Designing a minibinder for SecB

The target is the protein-export protein SecB from Pseudomonadota.

Target sequence: MSEQAQQPQGQFALQRIYVKDLSFEAPNAPKVFLAEWKPEVSVDLSTQASKLEDGKNYEVVLAVTVTVKNADQVAFIAEVKQAGIFLVDGVPEAQVGQLLGAYCPNLLFPYARETVSDVVSRGSFPQMLLAPVNFDAVFAESLRQRQASQQAAAAPAETLQ

Starting binder: HLSKRERLRRMMESFLQNMEENFEEFVEELEERAANGDEGQRERAEAALEEFEEQFEENEEAFRRFFEELLRAAS

Structure prediction before any mutation:
Amino acid sequence: MSEQAQQPQGQFALQRIYVKDLSFEAPNAPKVFLAEWKPEVSVDLSTQASKLEDGKNYEVVLAVTVTVKNADQVAFIAEVKQAGIFLVDGVPEAQVGQLLGAYCPNLLFPYARETVSDVVSRGSFPQMLLAPVNFDAVFAESLRQRQASQQAAAAPAETLQ
Amino acid sequence: HLSKRERLRRMMESFLQNMEENFEEFVEELEERAANGDEGQRERAEAALEEFEEQFEENEEAFRRFFEELLRAAS
Repeated sequence: MSEQAQQPQGQFALQRIYVKDLSFEAPNAPKVFLAEWKPEVSVDLSTQASKLEDGKNYEVVLAVTVTVKNADQVAFIAEVKQAGIFLVDGVPEAQVGQLLGAYCPNLLFPYARETVSDVVSRGSFPQMLLAPVNFDAVFAESLRQRQASQQAAAAPAETLQ
Repeated sequence: HLSKRERLRRMMESFLQNMEENFEEFVEELEERAANGDEGQRERAEAALEEFEEQFEENEEAFRRFFEELLRAAS
């Protein structure tokens, strides 16, 4: 009975790719279209991996927020949460972090980039293509920030806000 | 009775096939946008398709290298 609980399945599987969240707002249309187009672009990226209840599948979410200003007004805000479900079973823990924090987000990025480009063009703004992202560097920086936060949390409480 | 190495290889091939299937579905969406758009939309969709294909190939190679490292560690 207990041995039948171990299923003979692959250790890696890409189960699904989907858009988990998508929003677009052009709060200063139509006036923003009257000014010459000299955009200032701000891009915010984050990744999150969550283990599902089966203990083997992970949801990886790549969140992209693009804010574009033109003539000191917000032209648009586009937000995309691009997700994937990955079966990760029997992989050494040291490698799971790199897989979920760099490889999987890198796989998801082209889908997110196209979704952003599409929704921006639907807003009648010039097409924009997100620059390539080095997810190995993003993952390494997130590890450094987590370590710094843990060190700050160990400091006496009277020194923190 | 498959060795750990052979199971990992089959897993790699299945994963890469799933990546390709999802890629092909999204390519169909881009091609429909190109076919149904005006000239500017078509040109942008064709350029976007080229970029998407290049990134897919880079991602496929990166995952292939990752799996090959796992295979090497399993021997």

All structures and binding effects described here are computed predictions, not experimental measurements.

1. The first candidate, A48S/F66V, sharply reduces predicted binding, and the starting design remains the running best. Both changes lie in the binder's second helix, where Ala48 only grazes target Glu114 and Phe66 rests against target Gln95, Leu99 and Tyr103. The candidate cannot be placed reliably on SecB. Shrinking the well-engaged ring seems the likelier cause, though the serine is not tested separately.

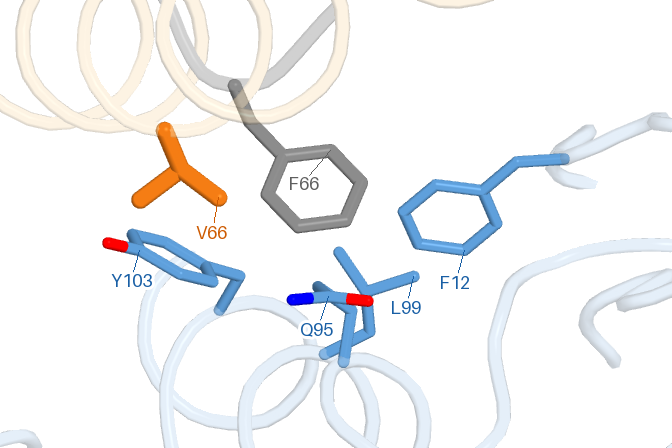
F66V beside target Phe12, Gln95, Leu99 and Tyr103, with the old side chain gray, the new one orange and target residues blue. The close-ups each come from a single predicted structure, whose polar contacts are dashed; the text counts only contacts that most of the models share.

2. With F52E/L70E, predicted affinity falls steeply, and the pair is dropped. On the second helix, Phe52 lies against target Pro110 and Tyr111, and Leu70 against target Gln95. No dependable binding mode emerges with the glutamates. Bringing a charge into either contact may cost hydration that nothing on the target repays.

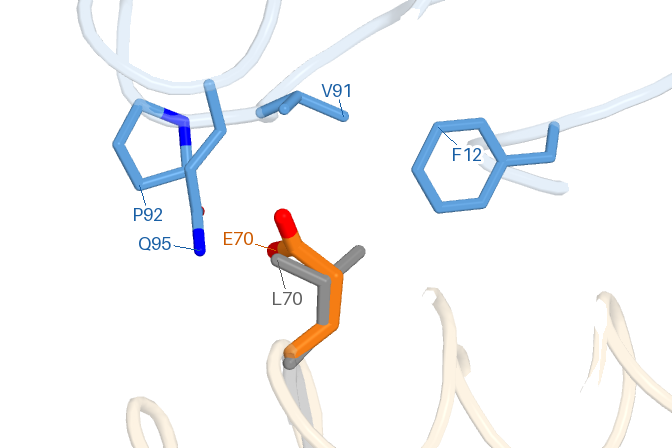
L70E overlaid on the earlier pose, near target Phe12, Val91, Pro92 and Gln95.

3. F15V/N22L also greatly reduces predicted binding and is discarded. In the binder's first helix, Phe15 sits among target Phe12, Ala13, Leu14, Phe86 and Leu107, while Asn22 touches target Ile17. Valine could underfill that hydrophobic patch, and leucine removes a polar group beside a target strand, but the candidate's placement is too uncertain to check either idea.

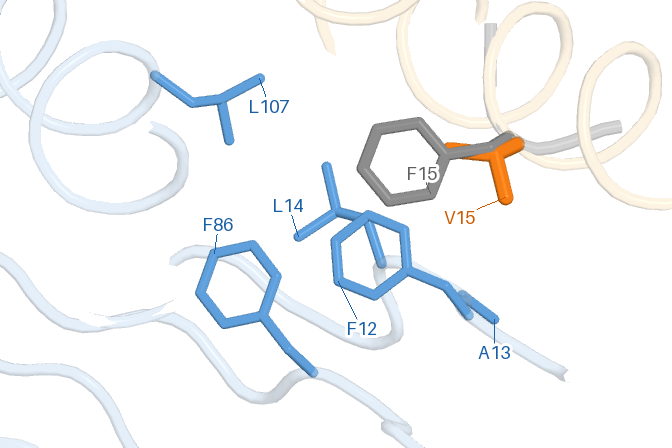
F15V among target Phe12, Ala13, Leu14, Phe86 and Leu107.

4. F15M alone brings a large fall in predicted affinity, so Phe15 stays. The complex again has no trustworthy geometry, and this time one change is responsible. Methionine is hydrophobic but flexible, which suggests that the patch around target Phe12 and Leu14 responds to shape as well as to nonpolar character.

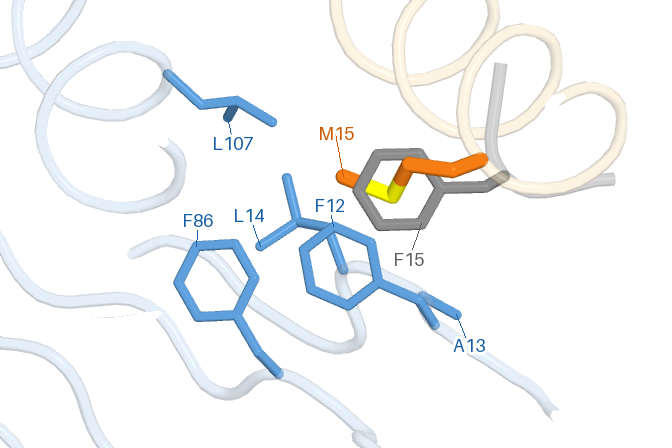
F15M with target Phe12, Ala13, Leu14, Phe86 and Leu107.

5. For F26V/N59W, predicted binding is much reduced, and neither change is kept. Phe26, on the first helix, covers target Tyr111 and Glu114. Asn59, on the second, hydrogen-bonds to both the side chain and backbone of target Asn106. Valine has less reach and tryptophan cannot reproduce the amide's bonding, so either could explain why the model finds no convincing fit.

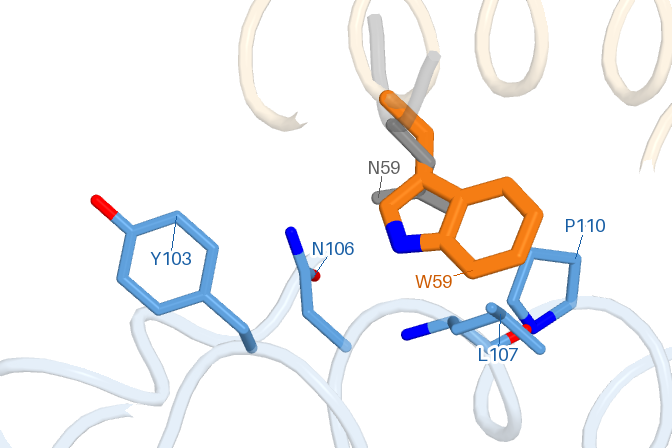
N59W laid onto the earlier pose, beside target Tyr103, Asn106, Leu107 and Pro110.

6. F66M/L70Y lowers predicted affinity sharply and is set aside. These residues sit a turn apart near the end of the second helix, originally sharing target Gln95, with Phe66 also reaching Leu99 and Tyr103. The new arrangement is unresolved. Methionine may lose the ring's flat contact, or tyrosine may crowd its neighbours.

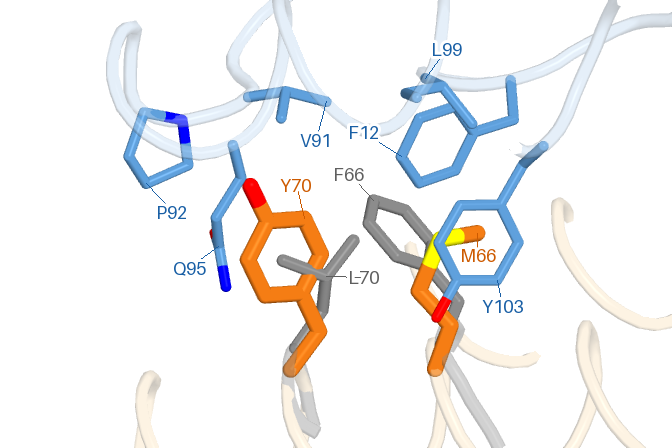
F66M/L70Y superposed on the earlier pose, with target Pro92, Gln95, Leu99 and Tyr103.

7. Predicted binding drops heavily with F26E/F67L, leaving the running best as it was. The candidate gives up Phe26 against target Tyr111 and Glu114, and Phe67 against target Phe12, and no longer docks reliably. A glutamate facing Glu114 would plausibly be repelled, although the smaller side chain at 67 may contribute too.

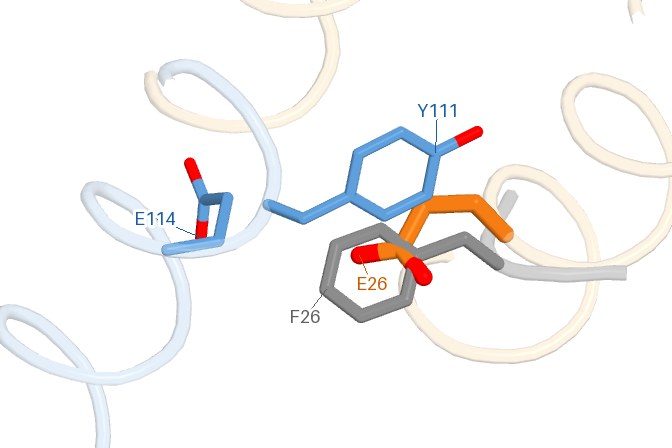
F26E overlaid on the earlier pose, facing target Tyr111 and Glu114.

8. Q55E/A62P produces another large fall in predicted affinity and is rejected. Binder Gln55 touches target Pro110 and Ala62 touches target Tyr103; their replacements yield no credible complex. Proline is the natural suspect, since it lacks the backbone NH needed in the middle of the second helix, but the glutamate's effect cannot be separated.

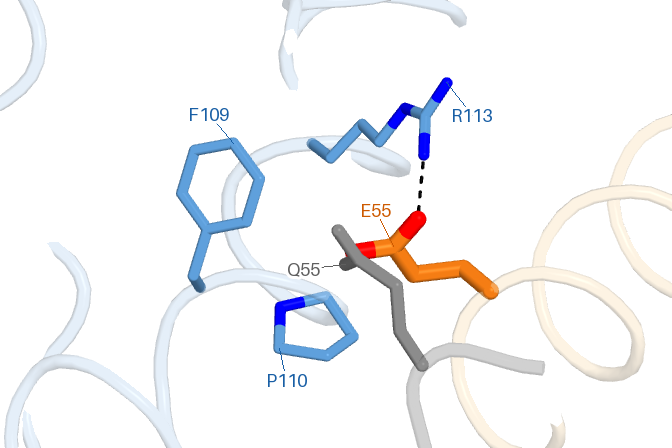
Q55E near target Phe109, Pro110 and Arg113.

9. With N22H, predicted affinity rises, and this candidate becomes the running best. Binder Asn22 touched only target Ile17. Histidine keeps that contact, extends to Leu14 and Arg16, and hydrogen-bonds to the Leu14 backbone. A polar ring appears well suited to this strand, since it can cover side chains while also satisfying an exposed backbone group.

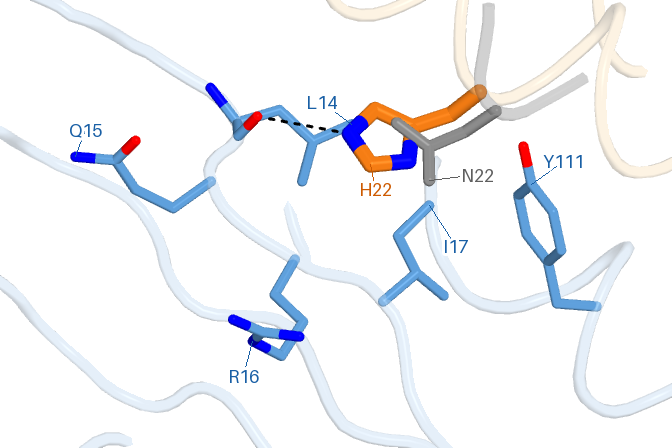
N22H alongside target Leu14, Gln15, Arg16 and Ile17.

10. S14N/F23Y improves predicted binding, and both first-helix changes are carried forward. Ser14 had no consistent partner, whereas the longer asparagine hydrogen-bonds to the backbone of target Phe12. Position 23 only brushes target Tyr111 with either ring. The new bond to the strand is the more visible explanation, though the pair is not separated.

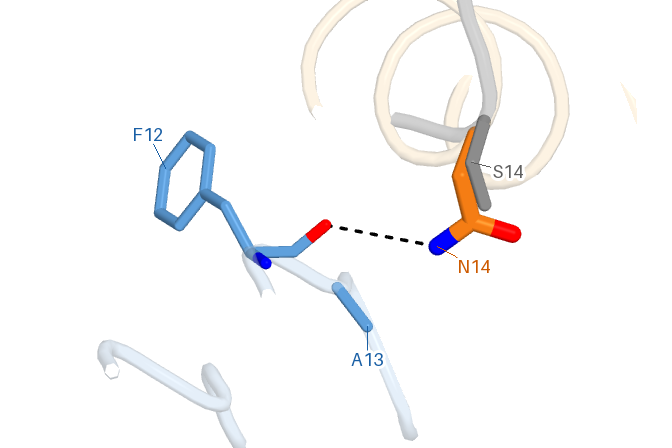
S14N next to target Phe12 and Ala13.

11. M11L/F15Y/L30Q greatly reduces predicted binding and is not adopted. Along the first helix, Met11 lay over target Gly10, Gln11 and Phe12, Phe15 occupied the hydrophobic patch, and Leu30 met target Glu114. The candidate's position on SecB is uncertain. Burying a tyrosine hydroxyl could be costly, but so could shortening residue 11 or making residue 30 polar.

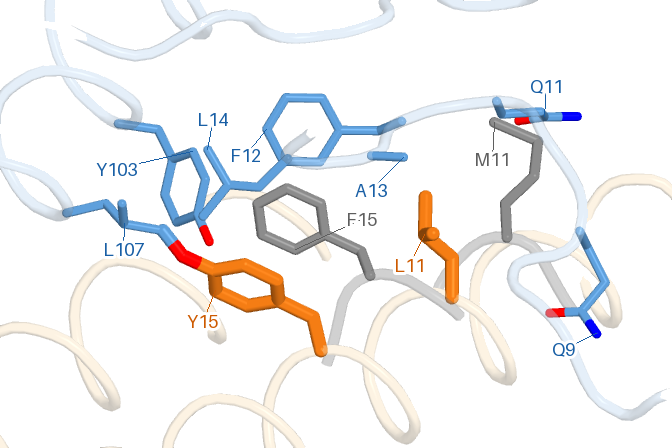
M11L/F15Y with target Gln11, Phe12, Leu14 and Leu107.

12. F15V/F66L makes predicted affinity fall a long way, so both rings stay for now. Binder Val15 retains only target Phe12, losing Ala13, Leu14, Phe86 and Leu107. Leu66 keeps target Tyr103 but loses Gln95 and Leu99. The Asn14 hydrogen bond and Leu70's contact with target Pro92 also vanish, suggesting that shrinking both side chains loosens this whole end of the interface.

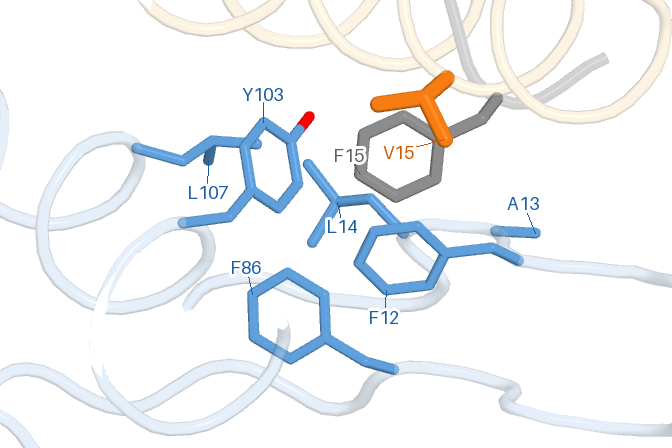
F15V amid target Phe12, Ala13, Leu14, Phe86 and Leu107.

13. Predicted binding is improved by N18T/E51L/Q55D, the new running best. On the first helix, Thr18 preserves asparagine's hydrogen bond to the target Leu14 backbone but loses touch with Ala13. On the second, Glu51 was contacting target Leu129, and leucine lies against both Leu129 and Arg113. Asp55 keeps the Pro110 contact and adds a salt bridge to Arg113. Offering this arginine both nonpolar cover and a countercharge may account for the gain.

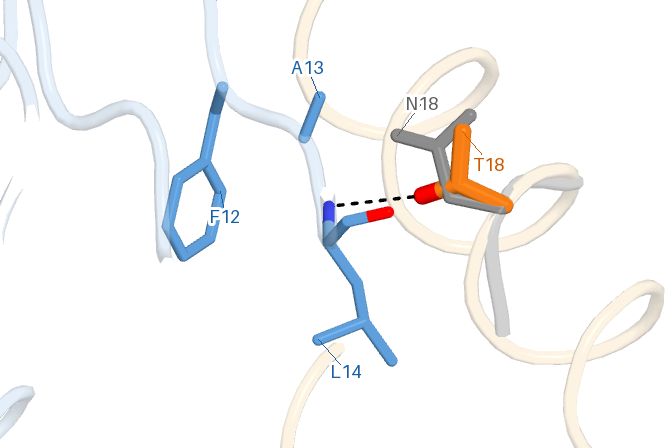
N18T beside target Phe12, Ala13 and Leu14.

14. L8F/F63L reduces predicted binding and is dropped. Binder Leu8 had no stable contact, and phenylalanine merely skims target Gly90. Phe63 spanned target Phe12, Leu99, Tyr103 and Leu107, of which leucine reaches only Tyr103. Binder Asn59 also loses its contact and backbone hydrogen bond with Leu107. Most likely, a peripheral ring cannot make up for a central one.

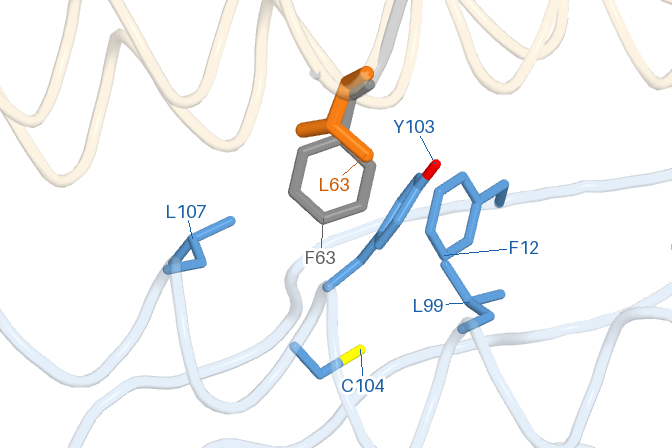
F63L among target Phe12, Leu99, Tyr103 and Leu107.

15. M19I/A47V leaves predicted binding essentially unchanged, and the running best stands. Binder Ile19 adds target Leu14 to methionine's Leu107 contact, while residue 47 stays at the fringe of target Gln127 and Leu129. Thr18 picks up target Ala13, but Asn59 loses its hydrogen bond to the Asn106 backbone. These gains and losses may simply cancel.

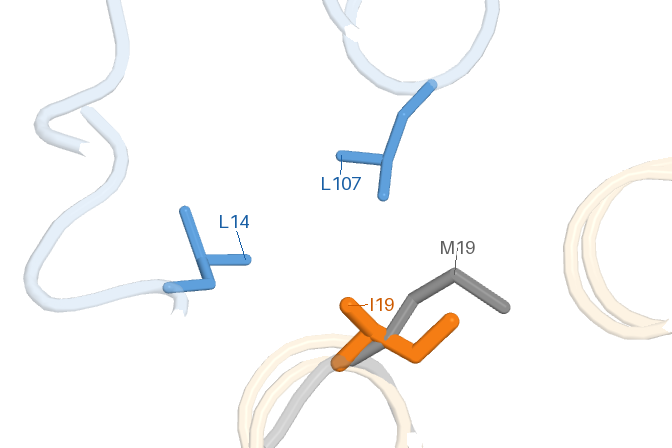
M19I with target Leu14 and Leu107.

16. With F15I/A48I, predicted affinity rises, and both changes enter the running best. Ala48 scarcely reached target Glu114; isoleucine fits against Arg113, Glu114, Ser117 and Leu129. Ile15 gives up target Phe86 and Leu107 but keeps Phe12, Ala13 and Leu14, and its backbone now hydrogen-bonds to that of Phe12.

The gain comes despite Asn14 and His22 losing their bonds to the target backbone, His22 leaving Arg16, and binder Arg33 approaching the like-charged target Arg122. Filling the space at 48 is a plausible cause, but Ile15 is not tested alone. Position 15 evidently need not be aromatic in this setting.

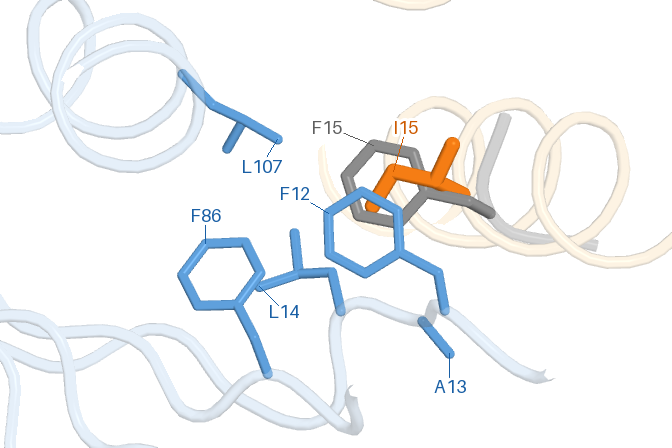
F15I against target Phe12, Ala13, Leu14, Phe86 and Leu107.

17. R7H/F26I/I48V sharply reduces predicted binding and is discarded. The binder settles into a different pose. His7 loses arginine's contact with target Gln9, Ile26 keeps Tyr111 but trades Glu114 for Leu107, and Val48 gains Pro110 while losing Ser117 and Leu129. The smaller side chains may no longer hold the helices in place, though no single change can be blamed.

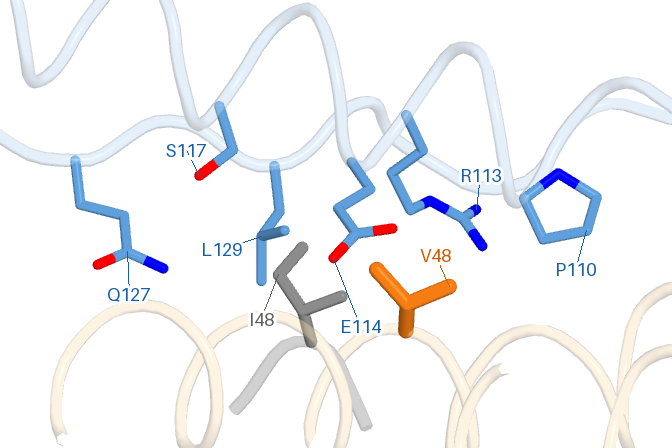
I48V near target Pro110, Arg113, Glu114, Ser117 and Leu129.

18. Predicted binding is about the same with L51T/F52S, which is not carried forward. Binder Thr51 keeps target Arg113 but loses Leu129, and Ser52 only grazes Pro110 and Arg113, where phenylalanine covered Pro110 and Tyr111. Ile48 loses Arg113 and Leu129 too. Although Arg33 moves away from target Arg122, the contacts do not readily explain such tolerance. The ring at 52 appears dispensable here.

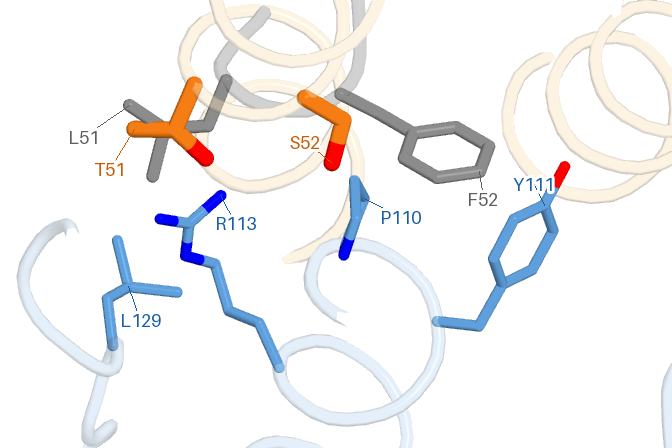
L51T/F52S with target Pro110, Tyr111, Arg113 and Leu129.

19. R10W/L30M makes no clear difference to predicted affinity, so the running best is retained. Binder Arg10 had no lasting contact, whereas tryptophan lies over target Gly10 and Gln11. Met30 meets target Glu114 more fully than leucine did, Asn14 touches target Phe12, and Arg33 leaves Arg122, but Arg44 loses a backbone hydrogen bond with target Gln127. Extra contact at these margins seems to add little.

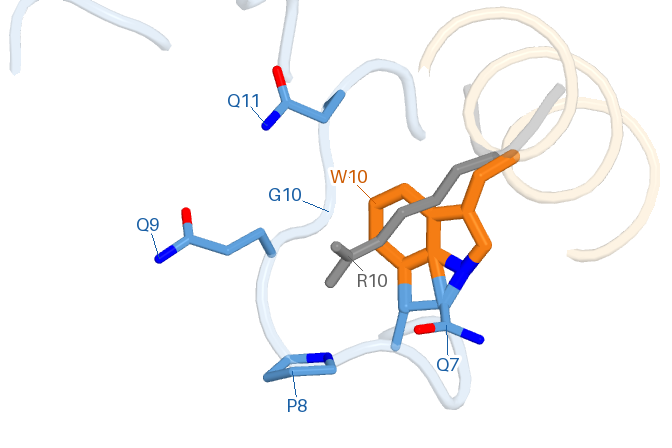
R10W beside target Gln9, Gly10 and Gln11.

The best design overall is candidate 16, carrying S14N/F15I/N18T/N22H/F23Y/A48I/E51L/Q55D. Its predicted binding is greatly improved over the start, and its interface is modelled with confidence.

Final binder: HLSKRERLRRMMENILQTMEEHYEEFVEELEERAANGDEGQRERAEAILELFEEDFEENEEAFRRFFEELLRAAS

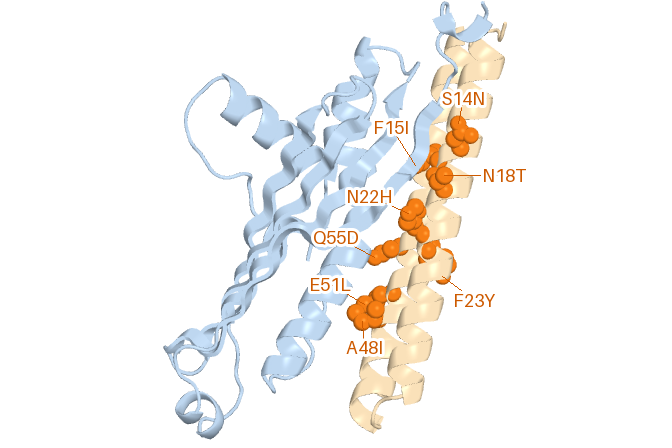
The final complex, with the target pale blue, the binder pale orange and side chains that differ from the start as orange spheres.

Along SecB's strand from Gln11 to Ile17, the predictions favor nonpolar contact combined with hydrogen bonds to the backbone. The binder supplies Met11, phenylalanine or isoleucine at 15, asparagine or threonine at 18, and histidine at 22, the only improvement traced to a single change. Position 15 is selective: methionine is unfavorable alone, and valine and tyrosine appear only in candidates with much lower predicted affinity.

Around target Phe12, Leu99, Tyr103, Leu107 and Tyr111, the predictions favor keeping binder Phe26, Phe63, Phe66 and Phe67, with Leu70 at the edge and Asn59 bonding to target Asn106. Every candidate altering these positions has reduced predicted binding, although always with several changes at once. Near target Arg113 and Leu129, the favored combination is isoleucine at 48, leucine at 51 and aspartate at 55, while 51 and 52 also tolerate small polar residues.

The predictions argue against shrinking the rings at 26, 63 and 66, placing glutamate at 26 or in both 52 and 70, and putting proline within a helix. They offer little reason to add bulk at peripheral positions such as 8, 10 and 47.